Side-chain changes in a minibinder against acyl carrier protein

The target was the acyl carrier protein of the Sinorhizobium/Ensifer group.

Target sequence: MESPSAPIADRVKEIIIEQLGIEASLVVDEASIVDDLGADSLEIAQLVMLIEEEFGIDISDNAADALVTVGDAIYFVIASKAKT

Starting binder: SPEEEALRAEAERLAAGLIEMFGVRPVSRHRKVEGDKEAFVIVMYYPSKDTYLILGVSRKGVRVSRDLFRVPRMGEEELERRVREAFEYVLAQQ

A model of the two together, with the target as the first chain:
Amino acid sequence: MESPSAPIADRVKEIIIEQLGIEASLVVDEASIVDDLGADSLEIAQLVMLIEEEFGIDISDNAADALVTVGDAIYFVIASKAKT
Amino acid sequence: SPEEEALRAEAERLAAGLIEMFGVRPVSRHRKVEGDKEAFVIVMYYPSKDTYLILGVSRKGVRVSRDLFRVPRMGEEELERRVREAFEYVLAQQ
């Protein structure tokens, strides 16, 4: 269920926690999805696709490549929703 | 060969995961060998976006291309180009 922008951040983090199977305390905005959270290239693609479906947005391959941290992903979703 | 069969099985396992999670539908399968390097590419239709996913798999690399927002509908030439790009990417991982 979607709601105001703070819930966007919470929802993105929940997706990351569930898909990577990691401790919630590790999923902070500055954490690198690859280097800190250990996502491989398939897991990154799956996360991107889940985020696209959850929020009804489109994330190009180039934009996905630029999402280095958890915060990057959150900001991207917030910015994308603001344009609609 | 056992190595080919193992890689094909891995590619199919990864595709099955995407099918289960997103409802994508396989439309074509490709294999390429360059010397001792080998890769599989599986093209899948993604109904919720009306576009394609291209899964490339080699022994050391996996790539999912989802270029969903820049190509409204893939024709035969564009599909061939993206399959070639997926092969180039995953074969370079070795």
């Amino acid at each position: 269920m979607e709601s105001p922008s703070a819930p966007i951040a919470d929802r993105v983090k929940e997706i990351i926690i569930e898909q990577l199977g990691i401790e919630a305390s590790l999923v902070v905005d500055e954490a690198s999805i690859v280097d800190d959270l250990g996502a491989d290239s398939l897991e990154i693609a799956q996360l991107v696709m889940l985020i696209e479906e959850e929020f009804g947005i489109d994330i190009s391959d180039n934009a996905a490549d630029a999402l280095v941290t958890v915060g990057d992903a959150i900001y991207f979703v917030i910015a994308s929703k603001a344009k609609t | 060969s056992p190595e080919e069969e193992a890689l094909r099985a891995e590619a199919e396992r990864l595709a099955a995961g995407l099918i289960e999670m997103f409802g994508v539908r396989p439309v074509s399968r490709h294999r390429k060998v360059e010397g001792d390097k080998e890769a599989f590419v599986i093209v899948m239709y993604y109904p919720s976006k009306d576009t394609y996913l291209i899964l490339g798999v080699s022994r050391k690399g996996v790539r999912v291309s989802r270029d969903l927002f820049r190509v409204p509908r893939m024709g035969e030439e564009e599909l061939e180009r993206r399959v070639r790009e997926a092969f180039e990417y995953v074969l370079a991982q070795q």

All structures and binding effects described here were computed, not measured.

The first mutant was L18I+K32R. In the binder's first helix, L18 lay against target L42, while K32, in the first strand, had no steady contact with the target. The pair was predicted to make binding stronger and was carried forward. I18 only grazed target L42 and Q46, and the binder shifted its position. Binder R66 gained a salt bridge to target D40 and packing against L42, and binder D67 gained a hydrogen bond to target S41, while some packing against target Q46 and A45 was lost. The branched isoleucine may have encouraged the shift, but neither mutation was tested alone.

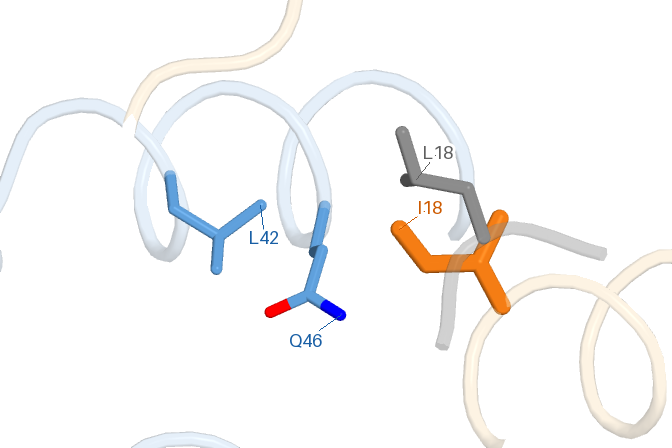
L18I beside target L42 and Q46, with the old side chain gray, the new one orange and target residues blue. Dashes in these pictures mark polar contacts in a single prediction; the text follows the consensus of the predictions, so the two can differ.

F22L altered a first-helix residue whose ring rested on target M49, L50 and E53. With F22L in place, the binder was predicted to fall far short of the best design so far. No reliable bound structure emerged. Leucine is also hydrophobic, so this patch probably needed the size or flat shape of the ring.

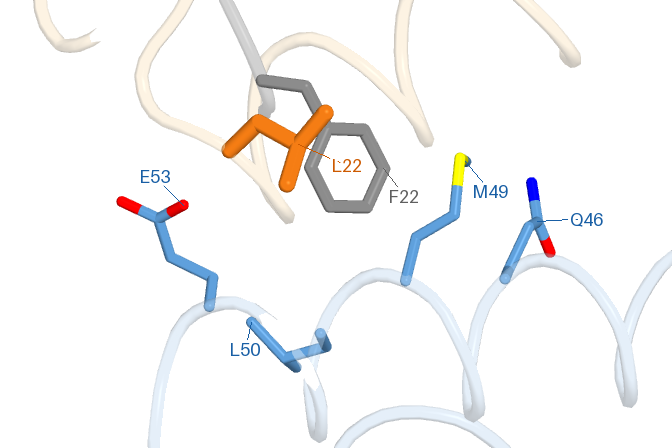
F22L with target Q46, M49, L50 and E53.

L55D+R66A changed two strand residues that touched target L42. R66 also formed salt bridges with target D40 and E43 and a backbone hydrogen bond with L42. For this mutant, computed affinity declined steeply. The binder could not be placed with confidence. A carboxylate beside a leucine and the removal of a positive charge near two acids could each have been costly.

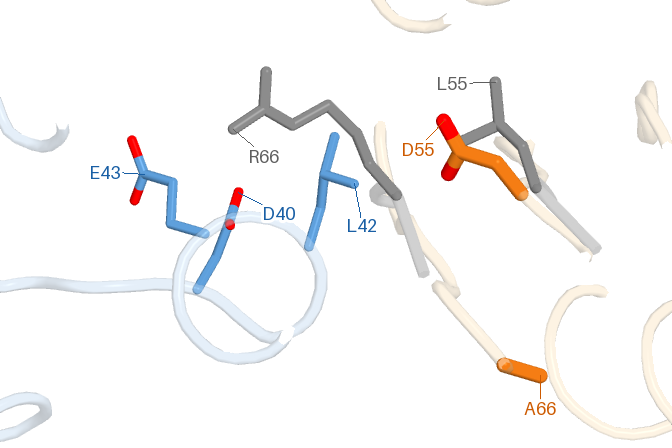
R66A and L55D, laid onto the earlier design's pose, with target D40, L42 and E43.

S65Y replaced a fourth-strand serine that made no lasting contact with the target. Its predicted effect on binding was favorable, and it joined L18I+K32R in the best design so far. Y65 made no steady contact either, although binder K49 gained a salt bridge to target E52. The contacts at position 65 did not explain the gain.

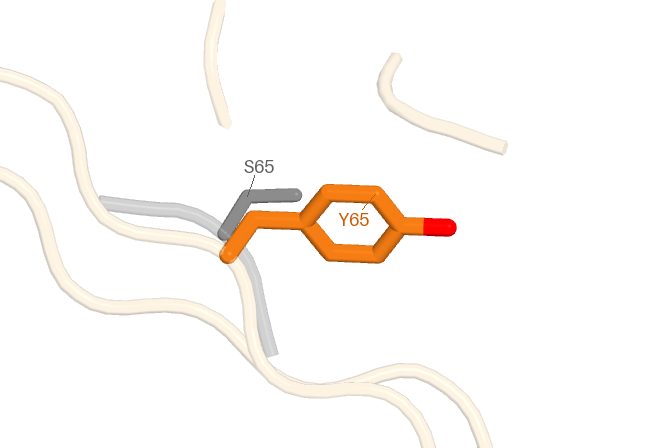
S65Y, with no target residue close enough to be drawn.

R70W replaced a fourth-strand arginine that lay on target M49, formed salt bridges with E52 and D61, and hydrogen-bonded to the backbone of I59. The mutation made predicted binding much weaker. No dependable complex was obtained. Tryptophan offers ample surface for packing but no charge, which suggested that the arginine's polar contacts mattered, though the bulky ring may also have fitted poorly.

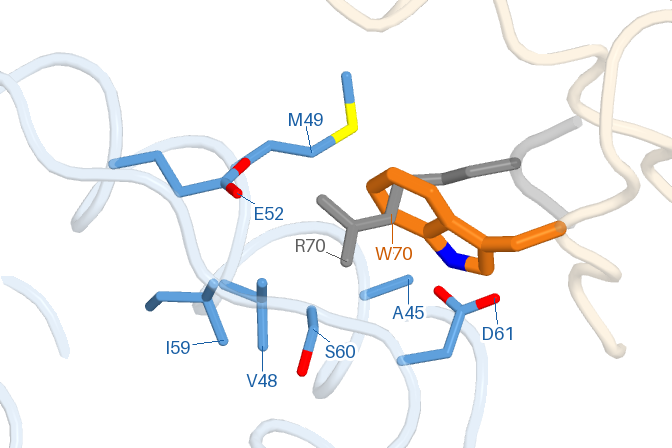
R70W with target A45, V48, M49, E52, I59, S60 and D61.

In L53Q+L68F, two leucines of the binder's sheet were changed. L53 had touched target M49, and L68 had touched target L42, A45 and M49. With both mutations in place, the binder was expected to trail the best design so far by a wide margin. Its position on the target was uncertain. Glutamine may have been too polar for this hydrophobic patch, or phenylalanine too large.

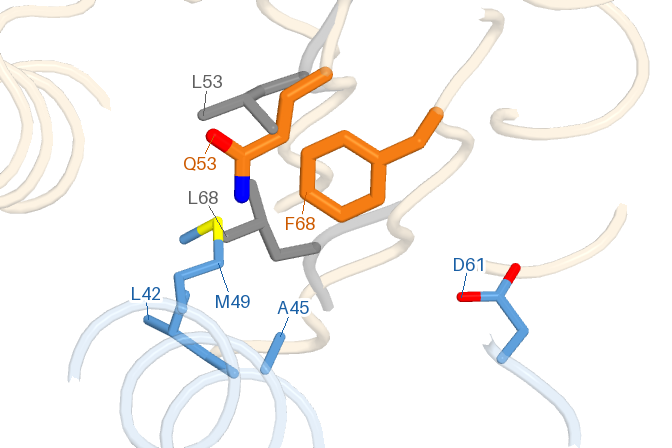
L68F and L53Q, overlaid on the earlier design's pose, with target L42, A45, M49 and D61.

K49R+L53F again changed binder L53, next to target M49, along with a loop lysine that formed salt bridges with target E52 and D58. For this pair, predicted affinity dropped sharply. No trustworthy binding arrangement was found. Charge was conserved at one position and hydrophobicity at the other, so the larger size or altered shape of either side chain was a plausible cause.

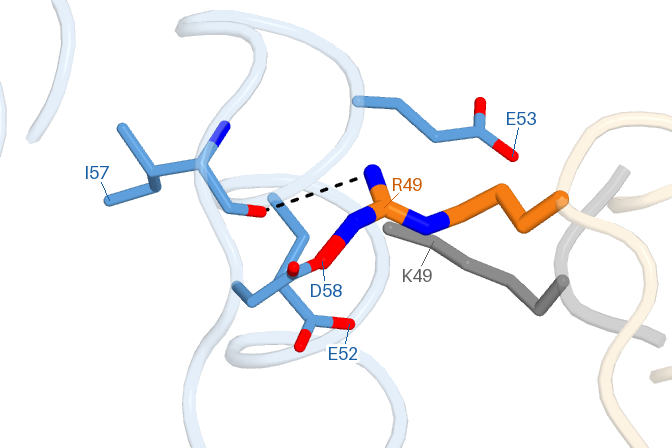
K49R with target E52, E53, I57 and D58.

I18V+K49S+R66N shortened three binder side chains. I18 had brushed target L42 and Q46, K49 had paired with target E52 and D58, and R66 with target D40 and E43. The computed effect on binding was strongly unfavorable. The complex was poorly defined, perhaps because two positive charges facing acidic groups had been removed together.

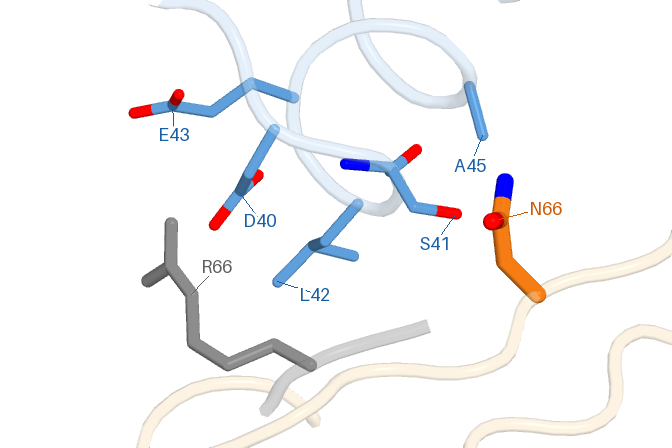
R66N, superimposed on the earlier design's pose, with target D40, S41, L42, E43 and A45.

I18N+F22M+R66N changed the lightly engaged I18, the ring lying on target M49 and L50, and the arginine facing target D40 and E43. Together they made modelled binding far weaker. There was no reliable structure to inspect. Methionine, like leucine, may have been a poor substitute for the ring, but the two asparagines could also account for the result.

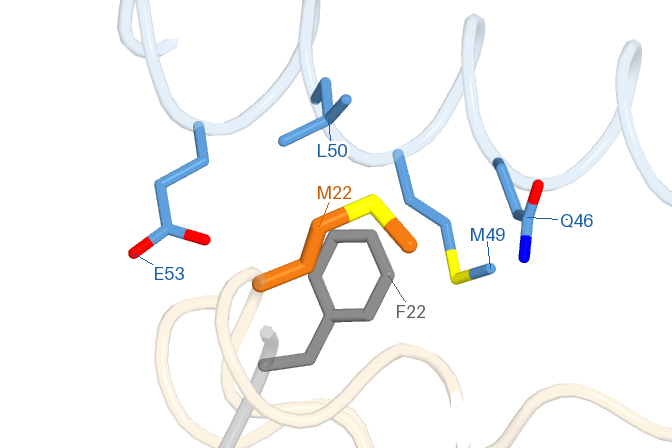
F22M with target Q46, M49, L50 and E53.

D67E+R70M lay in the fourth strand, where D67 hydrogen-bonded to target S41 and R70 engaged target M49, E52, I59 and D61. With these mutations, the binder was predicted to perform much worse than the best design so far. E67 kept the bond to S41 and M70 still rested on M49, but the arginine's salt bridges and hydrogen bond were gone. Hydrogen bonds from binder S48 to target E53 and from binder R66 to target L42 also disappeared. As with R70W, packing alone seemed insufficient at position 70, although D67E may have contributed.

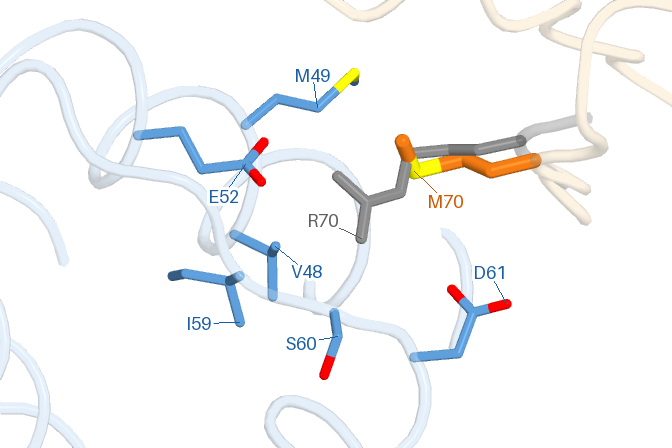
R70M with target V48, M49, E52, I59, S60 and D61.

I18E+F22Y+K49H altered the isoleucine near target L42 and Q46, the ring on target M49 and L50, and the lysine paired with target E52 and D58. For this mutant, expected affinity fell a long way. No convincing placement was found. A charge and a hydroxyl had been introduced near hydrophobic surface, and histidine is mostly neutral, so any of the three could have been responsible.

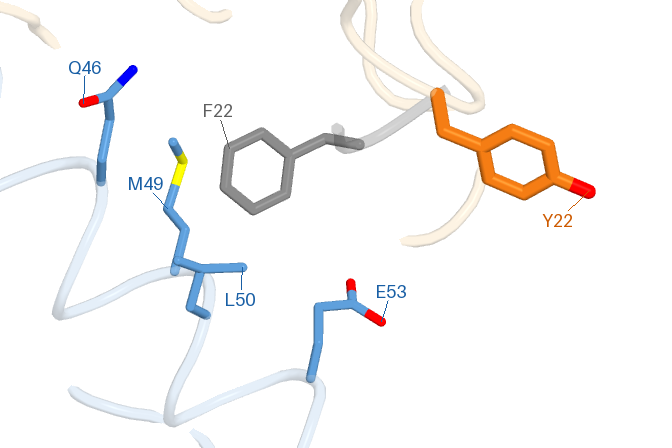
F22Y, laid onto the earlier design's pose, with target Q46, M49, L50 and E53.

K49E+R66N+L68K changed the binder's partners for target E52 and D58 and for target D40 and E43, plus the leucine covering target L42, A45 and M49. The combination was highly unfavorable for predicted binding. The bound structure was unresolved. Glutamate would probably be repelled by the target's acids, and lysine's charge would be costly to bury in the hydrophobic patch.

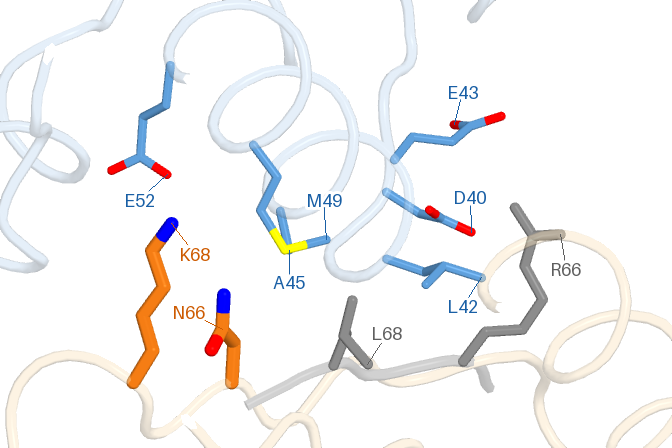
R66N and L68K, overlaid on the earlier design's pose, with target D40, L42, E43, A45, M49 and E52.

Y46R+S48K+R66N replaced two binder residues that hydrogen-bonded to target E53, along with the arginine beside target D40 and E43. Y46, in the second strand, also touched target M49. These mutations made computed binding much weaker. No secure placement emerged. Any attraction between the new positive charges and E53 apparently failed to offset the loss of the original side chains.

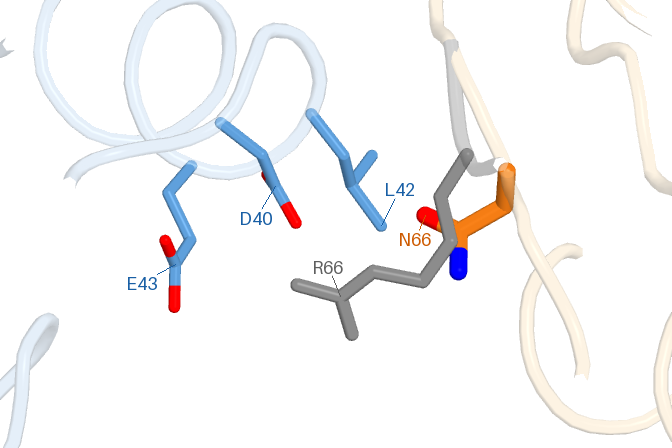
R66N with target D40, L42 and E43.

F22I+L55E changed two hydrophobic contacts, those of F22 with target M49 and L50 and of L55 with target L42. With this pair in place, the binder was predicted to lag far behind the best design so far. Its contacts could not be assigned reliably. The result fitted a need for the ring at position 22 and a penalty for acids at position 55, without separating the two.

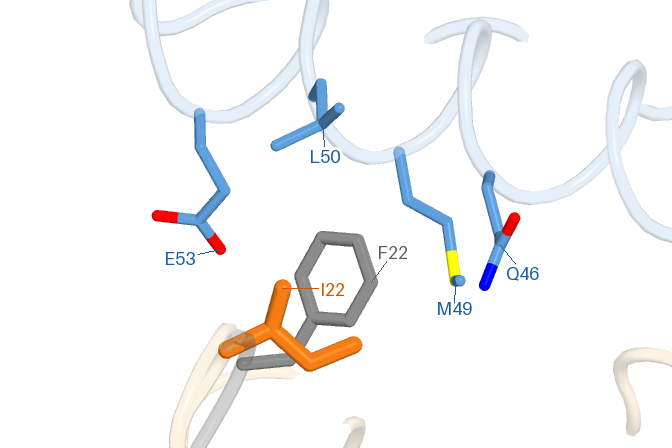
F22I, superimposed on the earlier design's pose, with target Q46, M49, L50 and E53.

F22S+D67I+L68S replaced the ring on target M49 and L50, the aspartate bonded to target S41, and the leucine over target L42, A45 and M49. For this mutant, modelled affinity declined severely. The complex could not be predicted with confidence. Two small polar serines probably left much of the target's hydrophobic surface uncovered.

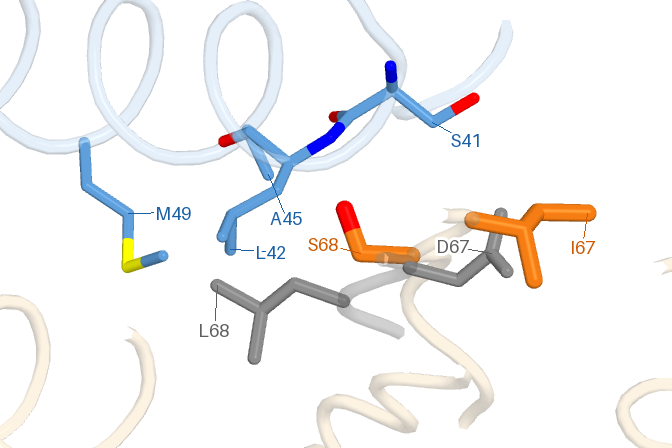
L68S and D67I with target S41, L42, A45 and M49.

V24A+R63S+R84E altered a loop, the fourth strand and the second helix of the binder, at positions without steady target contacts. The predicted effect on binding was favorable, and all three mutations were carried forward. The new residues made no steady contacts either. Binder Y65 now hydrogen-bonded to target S41, binder D67 exchanged its bond to S41 for packing, and binder K49 lost its salt bridge to target E52. These changes did not clearly explain the gain, which may have been indirect.

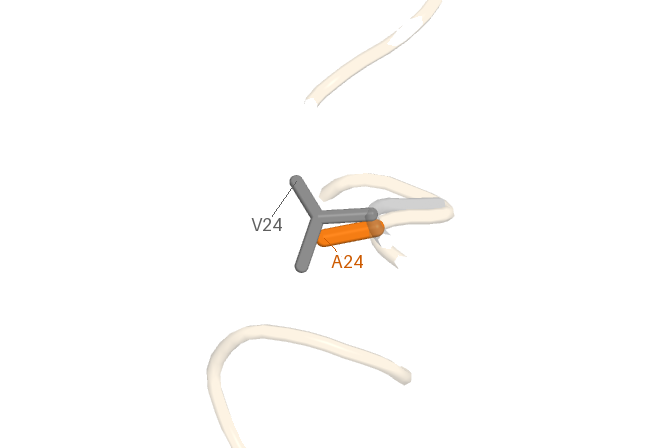
V24A, with no target residue near enough to be shown.

E10L+Y46K combined a first-helix position lacking steady target contact with the tyrosine that touched target M49 and hydrogen-bonded to E53. The pair left predicted binding about the same and was not kept. L10 did not engage the target, while K46 formed a salt bridge with E53 but no longer lay on M49. Binder F22 gained contact with target Q46, whereas binder S48 lost its bond to E53 and binder K49 its contacts with target E52 and I57. Gains and losses may have roughly cancelled.

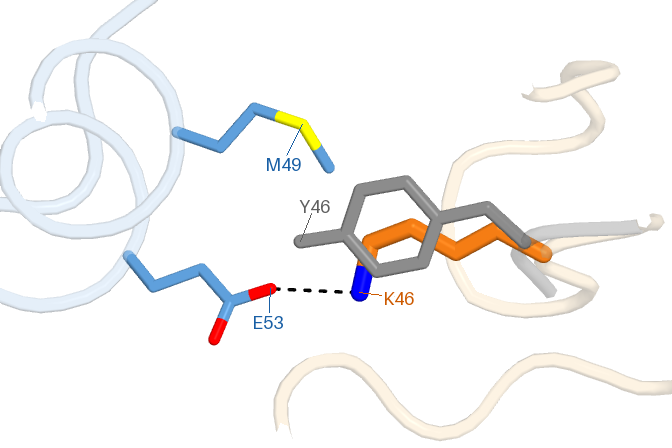
Y46K with target M49 and E53.

Y46F+S48L+R70Q changed the two binder residues that hydrogen-bonded to target E53, together with the arginine that engaged target M49, E52, I59 and D61. With all three in place, the binder was predicted to bind far less well than the best design so far. No well-defined complex emerged. Both hydroxyls facing E53 were gone, and glutamine cannot form salt bridges, so the loss of polar contacts at either site was a likely cause.

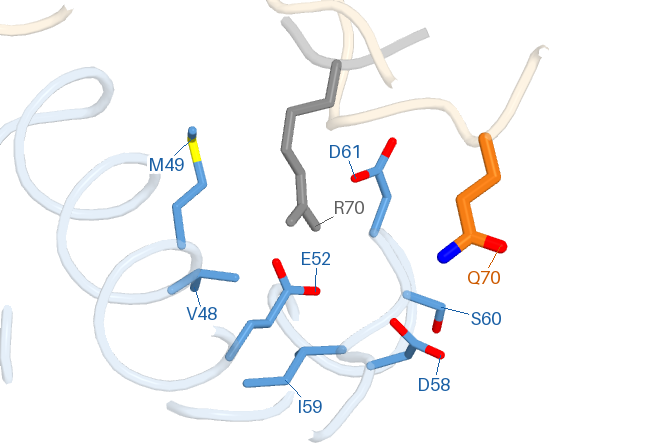
R70Q, laid onto the earlier design's pose, with target V48, M49, E52, D58, I59, S60 and D61.

L14M+D67H changed a first-helix leucine resting on target L42 and the aspartate lying against target S41. For this mutant, predicted affinity declined, and the pair was not retained. M14 still touched L42, and H67 both contacted and hydrogen-bonded to S41, while binder Y65 lost its bond to that serine. Histidine may have competed with the tyrosine, though methionine could also have fitted less well.

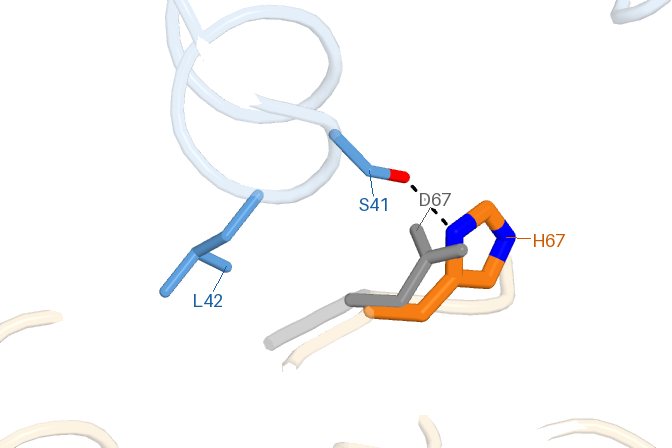
D67H with target S41 and L42.

The best design overall carried L18I+V24A+K32R+R63S+S65Y+R84E. It was predicted to bind far better than the starting binder, and its interface was modelled with confidence.

Final binder: SPEEEALRAEAERLAAGIIEMFGARPVSRHRRVEGDKEAFVIVMYYPSKDTYLILGVSRKGVSVYRDLFRVPRMGEEELERRVEEAFEYVLAQQ

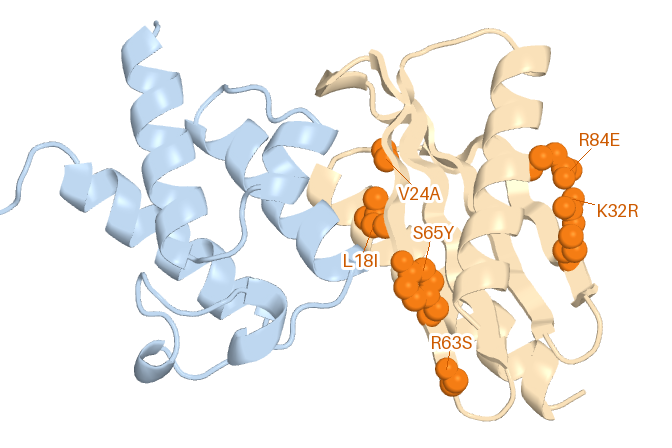
The whole final complex, with the target pale blue, the binder pale orange and the side chains that differ from the start as orange spheres.

Taken together, the predictions favored a binder that covered the target's hydrophobic patch of L42, A45, M49 and L50 and met the surrounding acids with positive charges. On the binder, the patch called for phenylalanine at position 22, where even leucine was a poor substitute, supported by M21 and leucines at 14, 53, 55 and 68. Around it, binder R70 paired with target E52 and D61, binder R66 with target D40, and binder K49 with target D58. Binder Y46 and S48 supplied hydrogen bonds to target E53, and binder Y65 one to target S41.

The predictions disfavored replacing the ring at 22 or the arginine at 70, the two cases supported by single mutations. Combined mutations also argued, less specifically, against polar or charged residues at 53, 55 and 68, bulkier rings at 53 and 68, and replacing K49 or R66. The favored designs left these side chains intact and varied positions that touched the target lightly or not at all.